# What makes an antibody a better predicted binder of BolA?

On the gammaproteobacterial cell division protein BolA, this antibody Fv covers an N-terminal helix, the loop after it and the edge of a strand, along with a neighboring hydrophobic patch.

Target: MSPAEILQILQSEAPEVNWTVDGDGYKYQVHAVGDVFSGLNAVKRQQFVYQLLNPYIADGRIHAVTIVAQTPAEHSGA

Starting Fv: VH: QVQLVQSGAEVKKPGASVKVSCKASGYTFTDYNLNWMRQAPGQGLEWMGWINPKSGVTKYADKFQGRVTFTLDTSISTAYMELSRLRSDDTAVYYCARALYGPAASDYWGQGTLVTVSS VL: DVVMTQSPLSLPVTLGQPASISCRSSQSVVSKLGNNLLHWYLQKPGQSPQLLIYKASNRASGVPDRFSGSGSGTDFTLKISRVEAEDVGVYYCMQNVGGLGTFGQGTKLEIK

In silico complex, binder last:
């Protein structure tokens, strides 16, 4: 899958999160910014993002994903 | 001081194209998606799609797929909407709006651009 | 497509009295993250729309506390506790589940 295809999926599934996707078509880095992450630890933030991508990971279209999930305050340079 | 300033009104003939501009100021342009809507005279609001200004990725409503294109010039914090093969029922006010962080609801709207399609 | 149905379509109200607008969706507007992606806008005469409520119940910046939103899933309500002259306009509900937006038909609020 291309990074643009993954971004379109993420933006469609969770429009309440600001998504950035980089990658080589096999391994990806996903940056997520949203209020939904307030009060969540790193594990719970990972789980939120993984649940949106699990179908594609399970069928092998996505091999590896690195997730960076931030609140807007954390993103703006806190 | 978030502002979205759109280009002026246009009159077009059927079969032509129109390109509406939307210049953003007062915030970091690449941090927020932009929504595009339109409103025919005396009618309700209609969502046309969104664009991610960081990546250029777009989503279009099925009704406009194949006729609409969203583009950007990030060097001047400006978004564009181009609608092709115009017909009389495309007569409307066209709006750009910033998508609020989190819910992606449109929190700041441009002033609107009237596009009139008539022979 | 998710169809948004508002009622009433025309709402005459006496100044100072409460008003209530209903919005129903043809299917759930709850995101995979558990948020109700249902938003309310007001378009005053001759103006661009403005955001009133996002995610069913959160007031946008600068919106008076006489406006409140409630509901979940498919049934949503906008309430104005005491209508003022500046509240005249057309109210729209809008959902964006799945990244695809749809508006209700609008409710025109007028002072009688």
């Amino acid at each position: 899958m291309s990074p643009a295809e993954i971004l379109q999926i993420l933006q469609s599934e969770a429009p309440e999160v600001n998504w950035t996707v980089d990658g080589d078509g096999y391994k990806y880095q996903v940056h997520a910014v949203g209020d939904v992450f307030s009060g969540l630890n790193a594990v719970k933030r990972q789980q939120f993002v993984y649940q949106l991508l699990n179908p594609y990971i399970a069928d092998g279209r996505i091999h590896a994903v690195t997730i960076v999930a931030q609140t807007p305050a954390e993103h703006s340079g806190a | 001081q978030v502002q979205l300033v759109q280009s002026g009104a246009e009159v077009k003939k059927p079969g032509a194209s129109v390109k509406v501009s939307c210049k953003a100021s007062g915030y970091t342009f690449t941090d927020y998606n932009l929504n595009w809507m339109r409103q025919a005279p005396g009618q309700g609001l209609e969502w046309m799609g969104w664009i991610n200004p960081k990546s250029g990725v777009t989503k279009y409503a099925d009704k406009f797929q194949g006729r609409v294109t969203f583009t950007l010039d990030t060097s001047i914090s400006t978004a564009y909407m181009e609608l092709s093969r115009l017909r009389s029922d495309d007569t409307a006010v066209y709006y750009c709006a910033r998508a609020l962080y989190g819910p992606a609801a449109s929190d700041y709207w441009g002033q609107g651009t009237l596009v009139t399609v008539s022979s | 497509d998710v169809v948004m149905t508002q009622s009433p379509l025309s709402l005459p109200v006496t100044l100072g009295q409460p008003a209530s607008i209903s919005c129903r969706s043809s299917q759930s507007v709850v995101s995979k993250l558990g948020n109700n992606l249902l938003h309310w806008y007001l378009q005053k005469p001759g103006q661009s729309p403005q955001l009133l409520i996002y995610k069913a119940s959160n007031r946008a910046s600068g919106v008076p506390d006489r406006f409140s939103g409630s509901g979940s899933g498919t049934d949503f309500t906008l309430k104005i506790s005491r209508v003022e002259a500046e509240d005249v306009g057309v109210y729209y509900c809008m959902q964006n589940v799945g990244g695809l937006g749809t508006f209700g038909q609008g409710t025109k609020l007028e002072i009688k």

Numbering is sequential along each chain. All structures and binding outcomes here are computed, and none is measured.

Initially, CDR-H2 lies against BolA's helix around L7 and Q11, while CDR-H3 and CDR-L1 meet the target loop at P15 and E16. Each design modifies the best so far, which I call the working design.

## 1. Light-chain S31Y

Binding-wise, the S31Y variant is predicted to be impaired. This CDR-L1 serine hydrogen-bonds to BolA E16, and with tyrosine the complex cannot be modelled confidently. The ring probably carries the hydroxyl too far out and crowds the site.

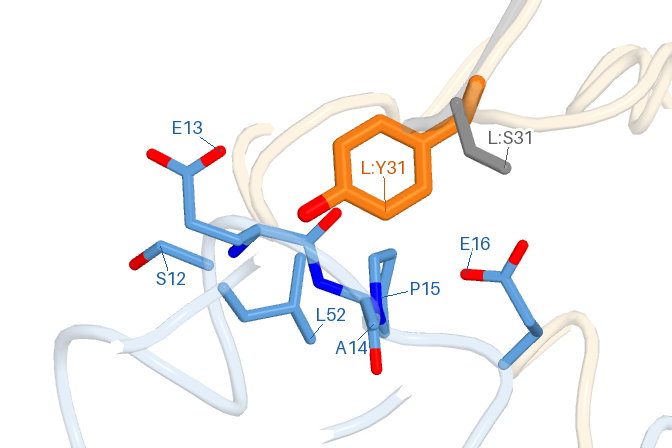
Light-chain S31Y is laid onto the earlier pose near BolA E13, P15 and E16, with the old side chain gray, the new one orange and target residues blue. Each close-up shows one of several predicted models, with close polar atoms joined by dashes; the discussion ignores those that don't recur across predictions.

## 2. Light-chain L33H

The way I see it, L33H is a loss for predicted binding. The CDR-L1 leucine nestles against BolA A14, E16, V36 and F48, whereas histidine yields no reliable docking. A polar ring likely suits this mostly greasy patch poorly.

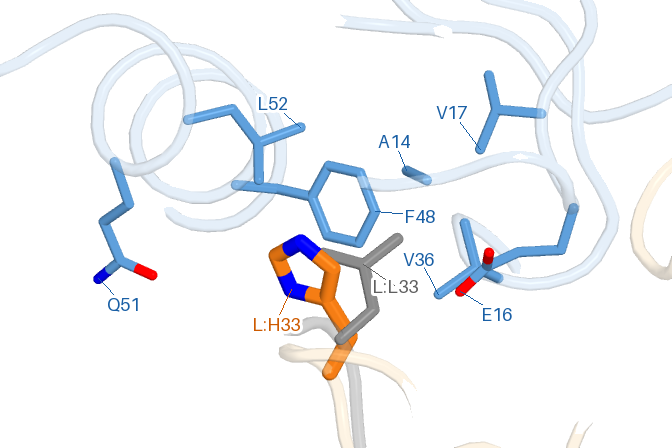
Light-chain L33H is shown with BolA A14, V36 and F48.

## 3. Light-chain L37D + G98S

Consider L37D + G98S: relative to the working design, computed affinity is lowered. Light-chain L37 covers BolA P15 and E16, and G98 in CDR-L3 shares a backbone hydrogen bond with BolA S12. The variant's placement is uncertain. Aspartate may repel E16, but either substitution could be responsible.

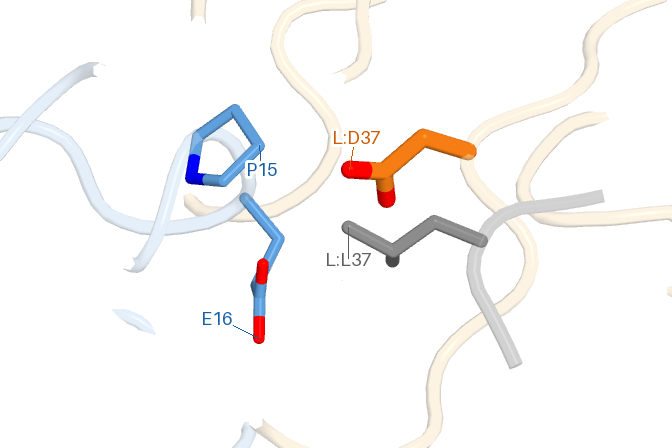
Light-chain L37D appears beside BolA P15 and E16.

## 4. Heavy-chain T58Q + light-chain L37R

T58Q + L37R weakens modelled binding. T58 in CDR-H2 makes a backbone hydrogen bond to BolA Q8, and L37 rests on the target loop. Arginine might seem a natural partner for BolA E16, yet the pair gives no convincing complex, and their effects cannot be separated.

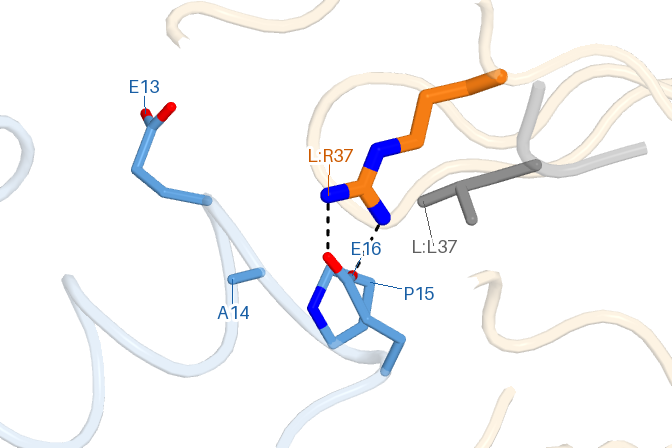
Light-chain L37R is shown with BolA E13 through E16.

## 5. Heavy-chain G102L + light-chain N35L

G102L + N35L renders the Fv less sticky toward BolA in the prediction. Both original residues hydrogen-bond to BolA E16, the CDR-H3 glycine through its backbone. No dependable binding mode emerges afterward. Leucine cannot replace asparagine's side-chain donor, which may be part of the cost.

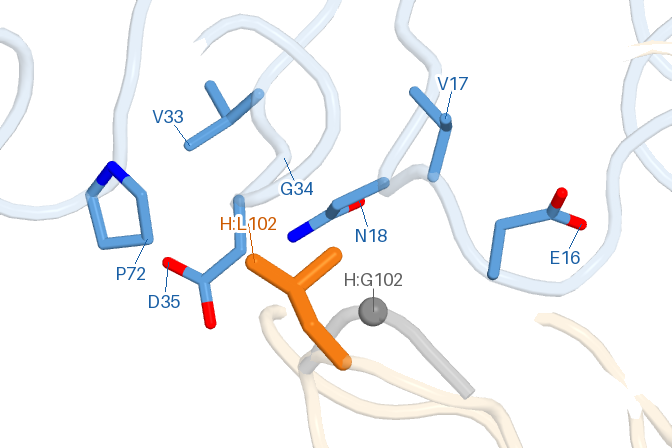
Heavy-chain G102L appears with BolA E16, V17 and D35.

## 6. Heavy-chain N52R

If N52R is engineered in, BolA is expected to find the Fv a looser partner. The CDR-H2 asparagine only grazes BolA L7, Q11 and W19. Arginine leaves the docking unresolved, perhaps because a long, charged side chain fits badly here.

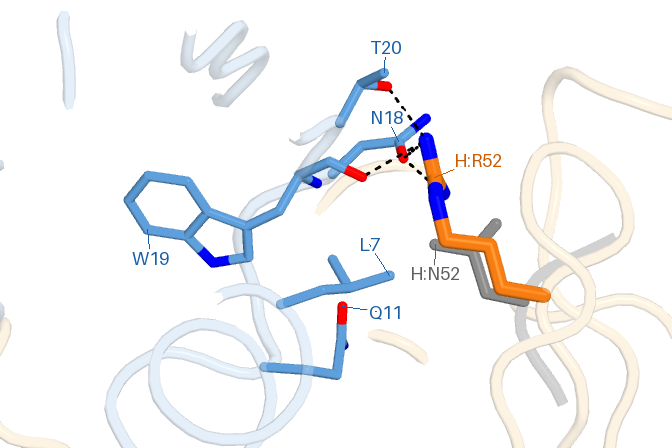
Heavy-chain N52R is shown near BolA L7, Q11 and W19.

## 7. Heavy-chain K59Q

Binding-wise, the K59Q variant is predicted to be essentially unchanged. This CDR-H2 position trades a hydrogen bond to BolA S12 for one to Q8, a helical turn away. That looks like an even exchange, and the working design keeps lysine.

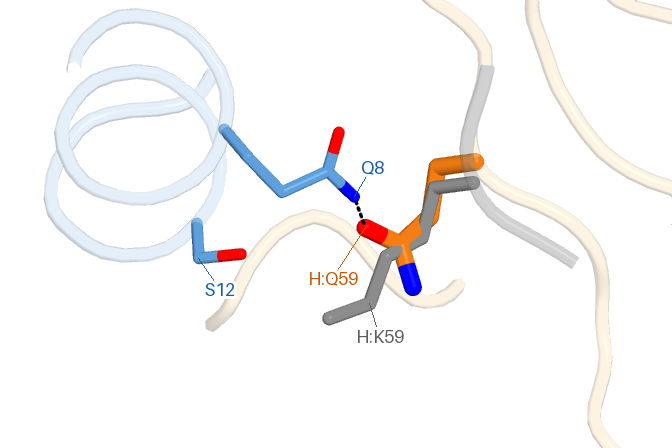
Heavy-chain K59Q appears with BolA Q8 and S12.

## 8. Heavy-chain G102K

I read G102K as a loss for computed binding. Glycine bonds to the backbone of BolA E16, while the lysine variant cannot be placed reliably despite the nearby acidic residues. Its long side chain may be awkward at such close range.

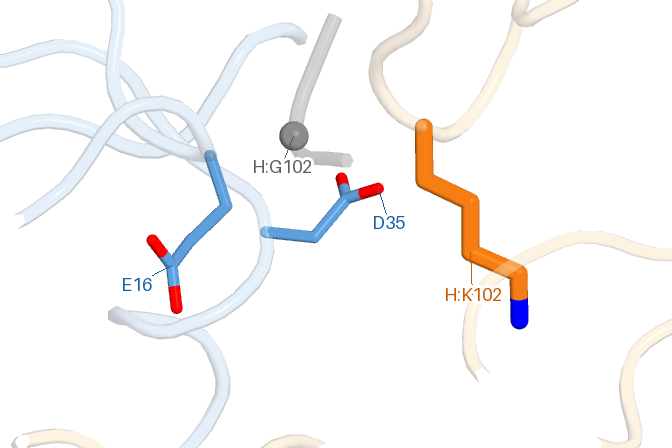
Heavy-chain G102K is laid onto the earlier pose beside BolA E16 and D35.

## 9. Light-chain L33N

Take L33N: predicted affinity falls below that of the working design. Leucine's packing against BolA A14, V36 and F48 gives way to an uncertain complex. Together with the histidine result, this suggests the patch needs a nonpolar partner.

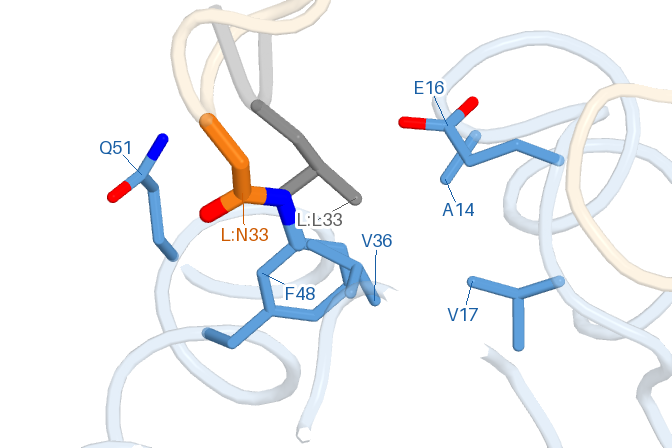
Light-chain L33N is shown with BolA A14, V36 and F48.

## 10. Heavy-chain A99F

A99F greatly improves predicted binding. Alanine at the base of CDR-H3 makes no consistent target contact, but phenylalanine reaches BolA P15. Aromatic rings pack well against proline, which plausibly helps. Heavy-chain Y101 also shifts from BolA V33 to V17, and heavy-chain A104 picks up BolA E16. The working design now carries A99F.

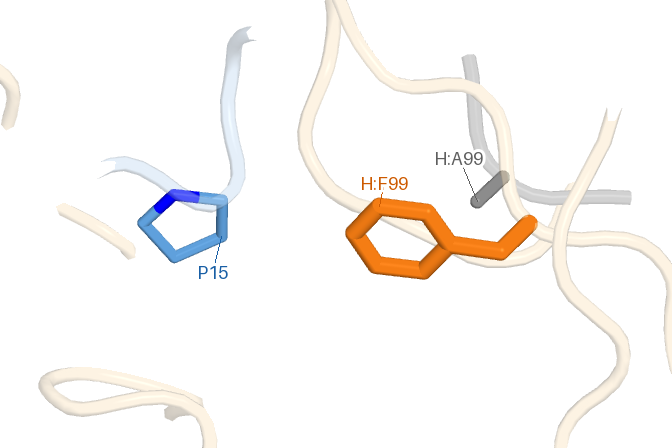
Heavy-chain A99F appears beside BolA P15.

## 11. Light-chain L37H

L37H makes the modelled Fv far less sticky. Leucine lies against BolA P15 and E16, and histidine leaves no trustworthy pose. With this position changed alone, I infer that leucine's shape and hydrophobicity matter.

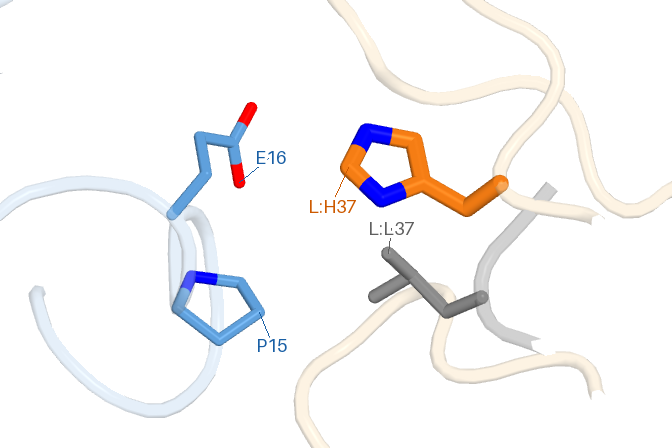
Light-chain L37H is shown with BolA P15 and E16.

## 12. Heavy-chain Y101F

With Y101F, BolA is expected to find the Fv a looser partner. The CDR-H3 ring keeps BolA N18 but exchanges Q11 and V17 for V33, P72 and H75. Heavy-chain N33 gains a hydrogen bond to BolA Q11, while heavy-chain F99 and A104 lose their packing against BolA P15 and E16, respectively. The hydroxyl may help position CDR-H3.

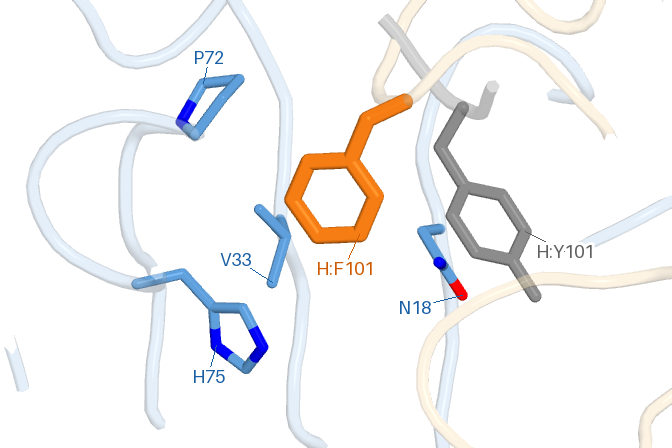
Heavy-chain Y101F appears with BolA N18, V33, P72 and H75, with the old binder laid onto the new pose.

## 13. Light-chain N35S

Binding-wise, the N35S variant is predicted to be improved. Serine preserves the CDR-L1 hydrogen bond to BolA E16 and adds packing against it, so a shorter donor may allow a closer fit.

Heavy-chain N33 and K59 register hydrogen bonds to BolA Q11 and S12, respectively. Heavy-chain Y101 trades BolA V17 for V33, and heavy-chain F99 slips off BolA P15. N35S joins the working design.

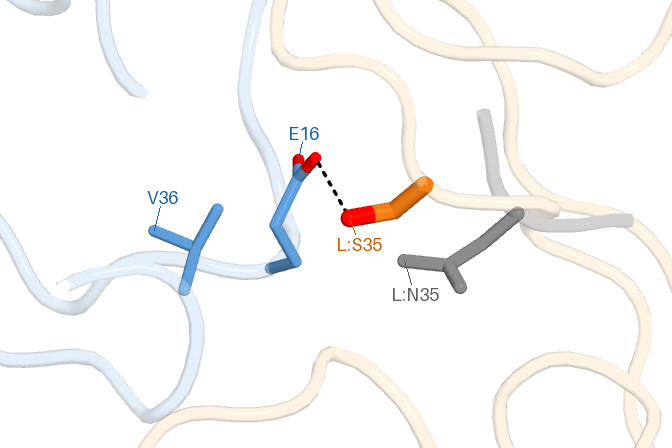
Light-chain N35S is shown with BolA E16 and V36.

## 14. Light-chain S31T

As I see it, S31T is a large loss for predicted binding. Threonine keeps the hydrogen bond to BolA E16 and even adds packing. However, light-chain L33 loses BolA L52, and light-chain L37 loses BolA E16. The extra methyl may displace CDR-L1, though the contacts hardly explain so large a drop.

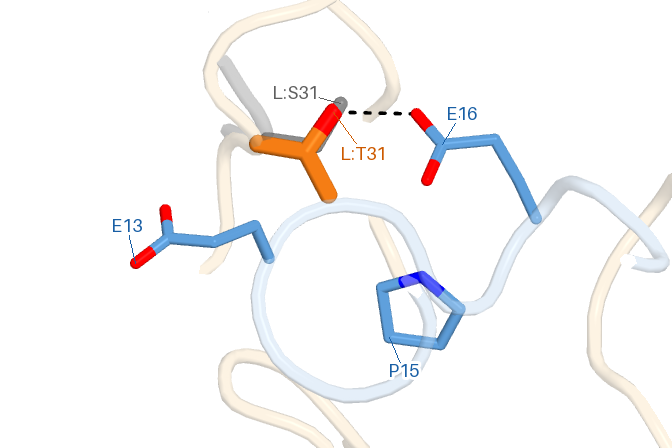
Light-chain S31T appears with BolA E13, P15 and E16.

## 15. Light-chain V97I

Consider V97I: computed affinity is neither appreciably raised nor lowered. Neither side chain at this CDR-L3 position steadily touches BolA, so the added carbon presumably has little to act on. Valine stays.

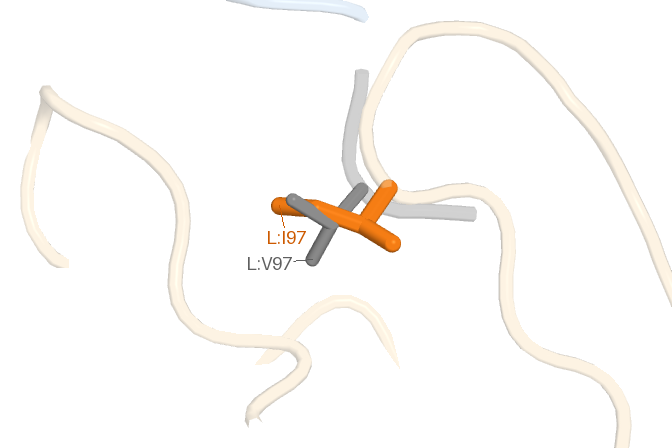
Light-chain V97I is shown with no target residue close enough to draw.

## 16. Heavy-chain S55Y + G102N

S55Y + G102N improves modelled binding. In CDR-H2, serine merely brushes BolA L7, whereas tyrosine lies against A4 and L7 and hydrogen-bonds to the V21 backbone. In CDR-H3, asparagine gives up glycine's backbone bond, by now with BolA V17, and just skims D35.

Heavy-chain Y101 gains BolA E16, V17 and G34 while losing H75, and heavy-chain A104 loses BolA P15. The new tyrosine's contacts look useful, but neither substitution is tested alone, so the credit belongs to the pair. Both carry forward.

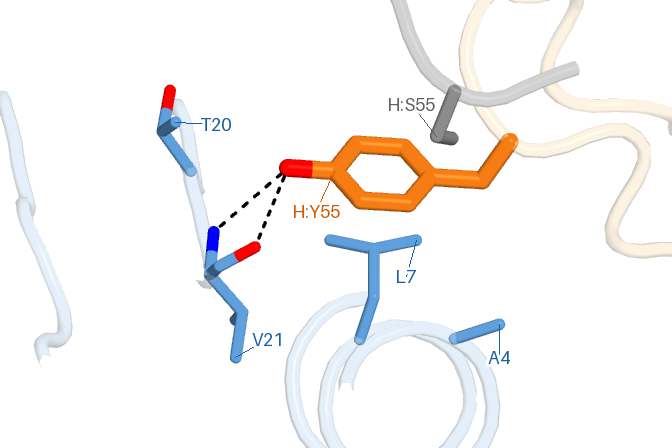
Heavy-chain S55Y appears with BolA A4, L7, T20 and V21.

## 17. Light-chain L37I

L37I leaves the Fv less sticky in the prediction. Isoleucine still covers BolA P15 and E16, and heavy-chain A104 regains P15, but heavy-chain Y101 loses BolA E16, G34 and P72. Branching nearer the backbone may subtly alter how both chains sit on the loop. Leucine stays.

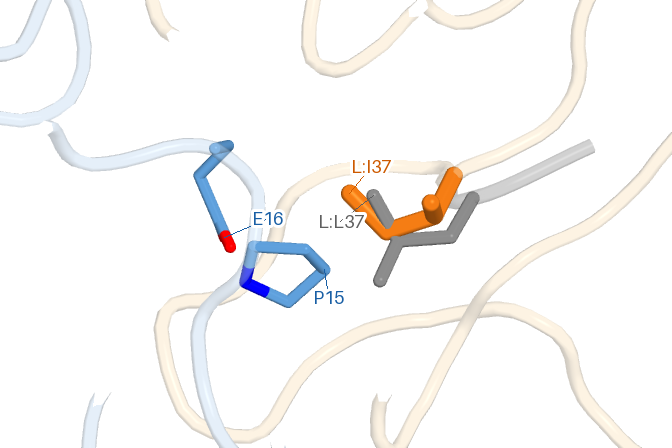
Light-chain L37I is shown beside BolA P15 and E16.

## What BolA wants from a binder

The best design combines heavy-chain S55Y + A99F + G102N with light-chain N35S. Its interface is confidently modelled, and its predicted binding is far better than that of the starting Fv.

Final Fv: VH: QVQLVQSGAEVKKPGASVKVSCKASGYTFTDYNLNWMRQAPGQGLEWMGWINPKYGVTKYADKFQGRVTFTLDTSISTAYMELSRLRSDDTAVYYCARFLYNPAASDYWGQGTLVTVSS VL: DVVMTQSPLSLPVTLGQPASISCRSSQSVVSKLGSNLLHWYLQKPGQSPQLLIYKASNRASGVPDRFSGSGSGTDFTLKISRVEAEDVGVYYCMQNVGGLGTFGQGTKLEIK

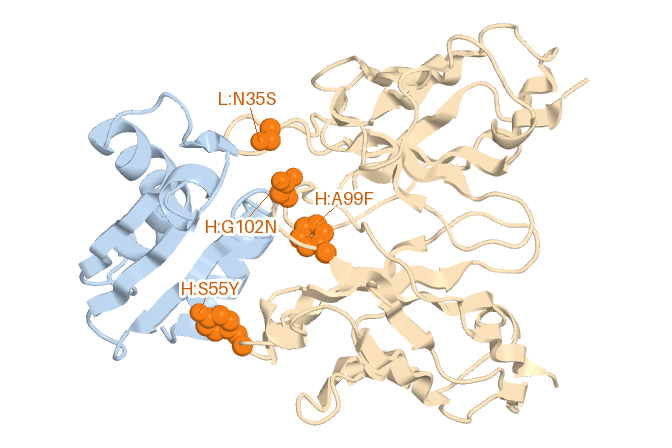
The final complex shows BolA in pale blue and the Fv in pale orange, with side chains that differ from the start as orange spheres.

The predictions favor a precise fit around BolA P15 and E16. On the light chain, that means small hydrogen-bond donors, serines at 31 and 35, and leucine at 37. Light-chain L33 supplies the nonpolar partner for BolA A14, V36, F48 and L52.

On the heavy chain, they favor aromatics: F99 near BolA P15, Y101 with its hydroxyl along the loop and strands, and Y55, accompanied by N102, against BolA A4 and L7. The final interface also retains a salt bridge from light-chain K32 to BolA E13 and backbone bonds from light-chain G98 and G99 to BolA S12, although their individual worth is untested.

The predictions argue against extra bulk at light-chain 31, polar residues at light-chain 33 or 37, and long, positively charged side chains at heavy-chain 52 or 102. Around the target loop, even serine to threonine, leucine to isoleucine or tyrosine to phenylalanine can cost predicted affinity.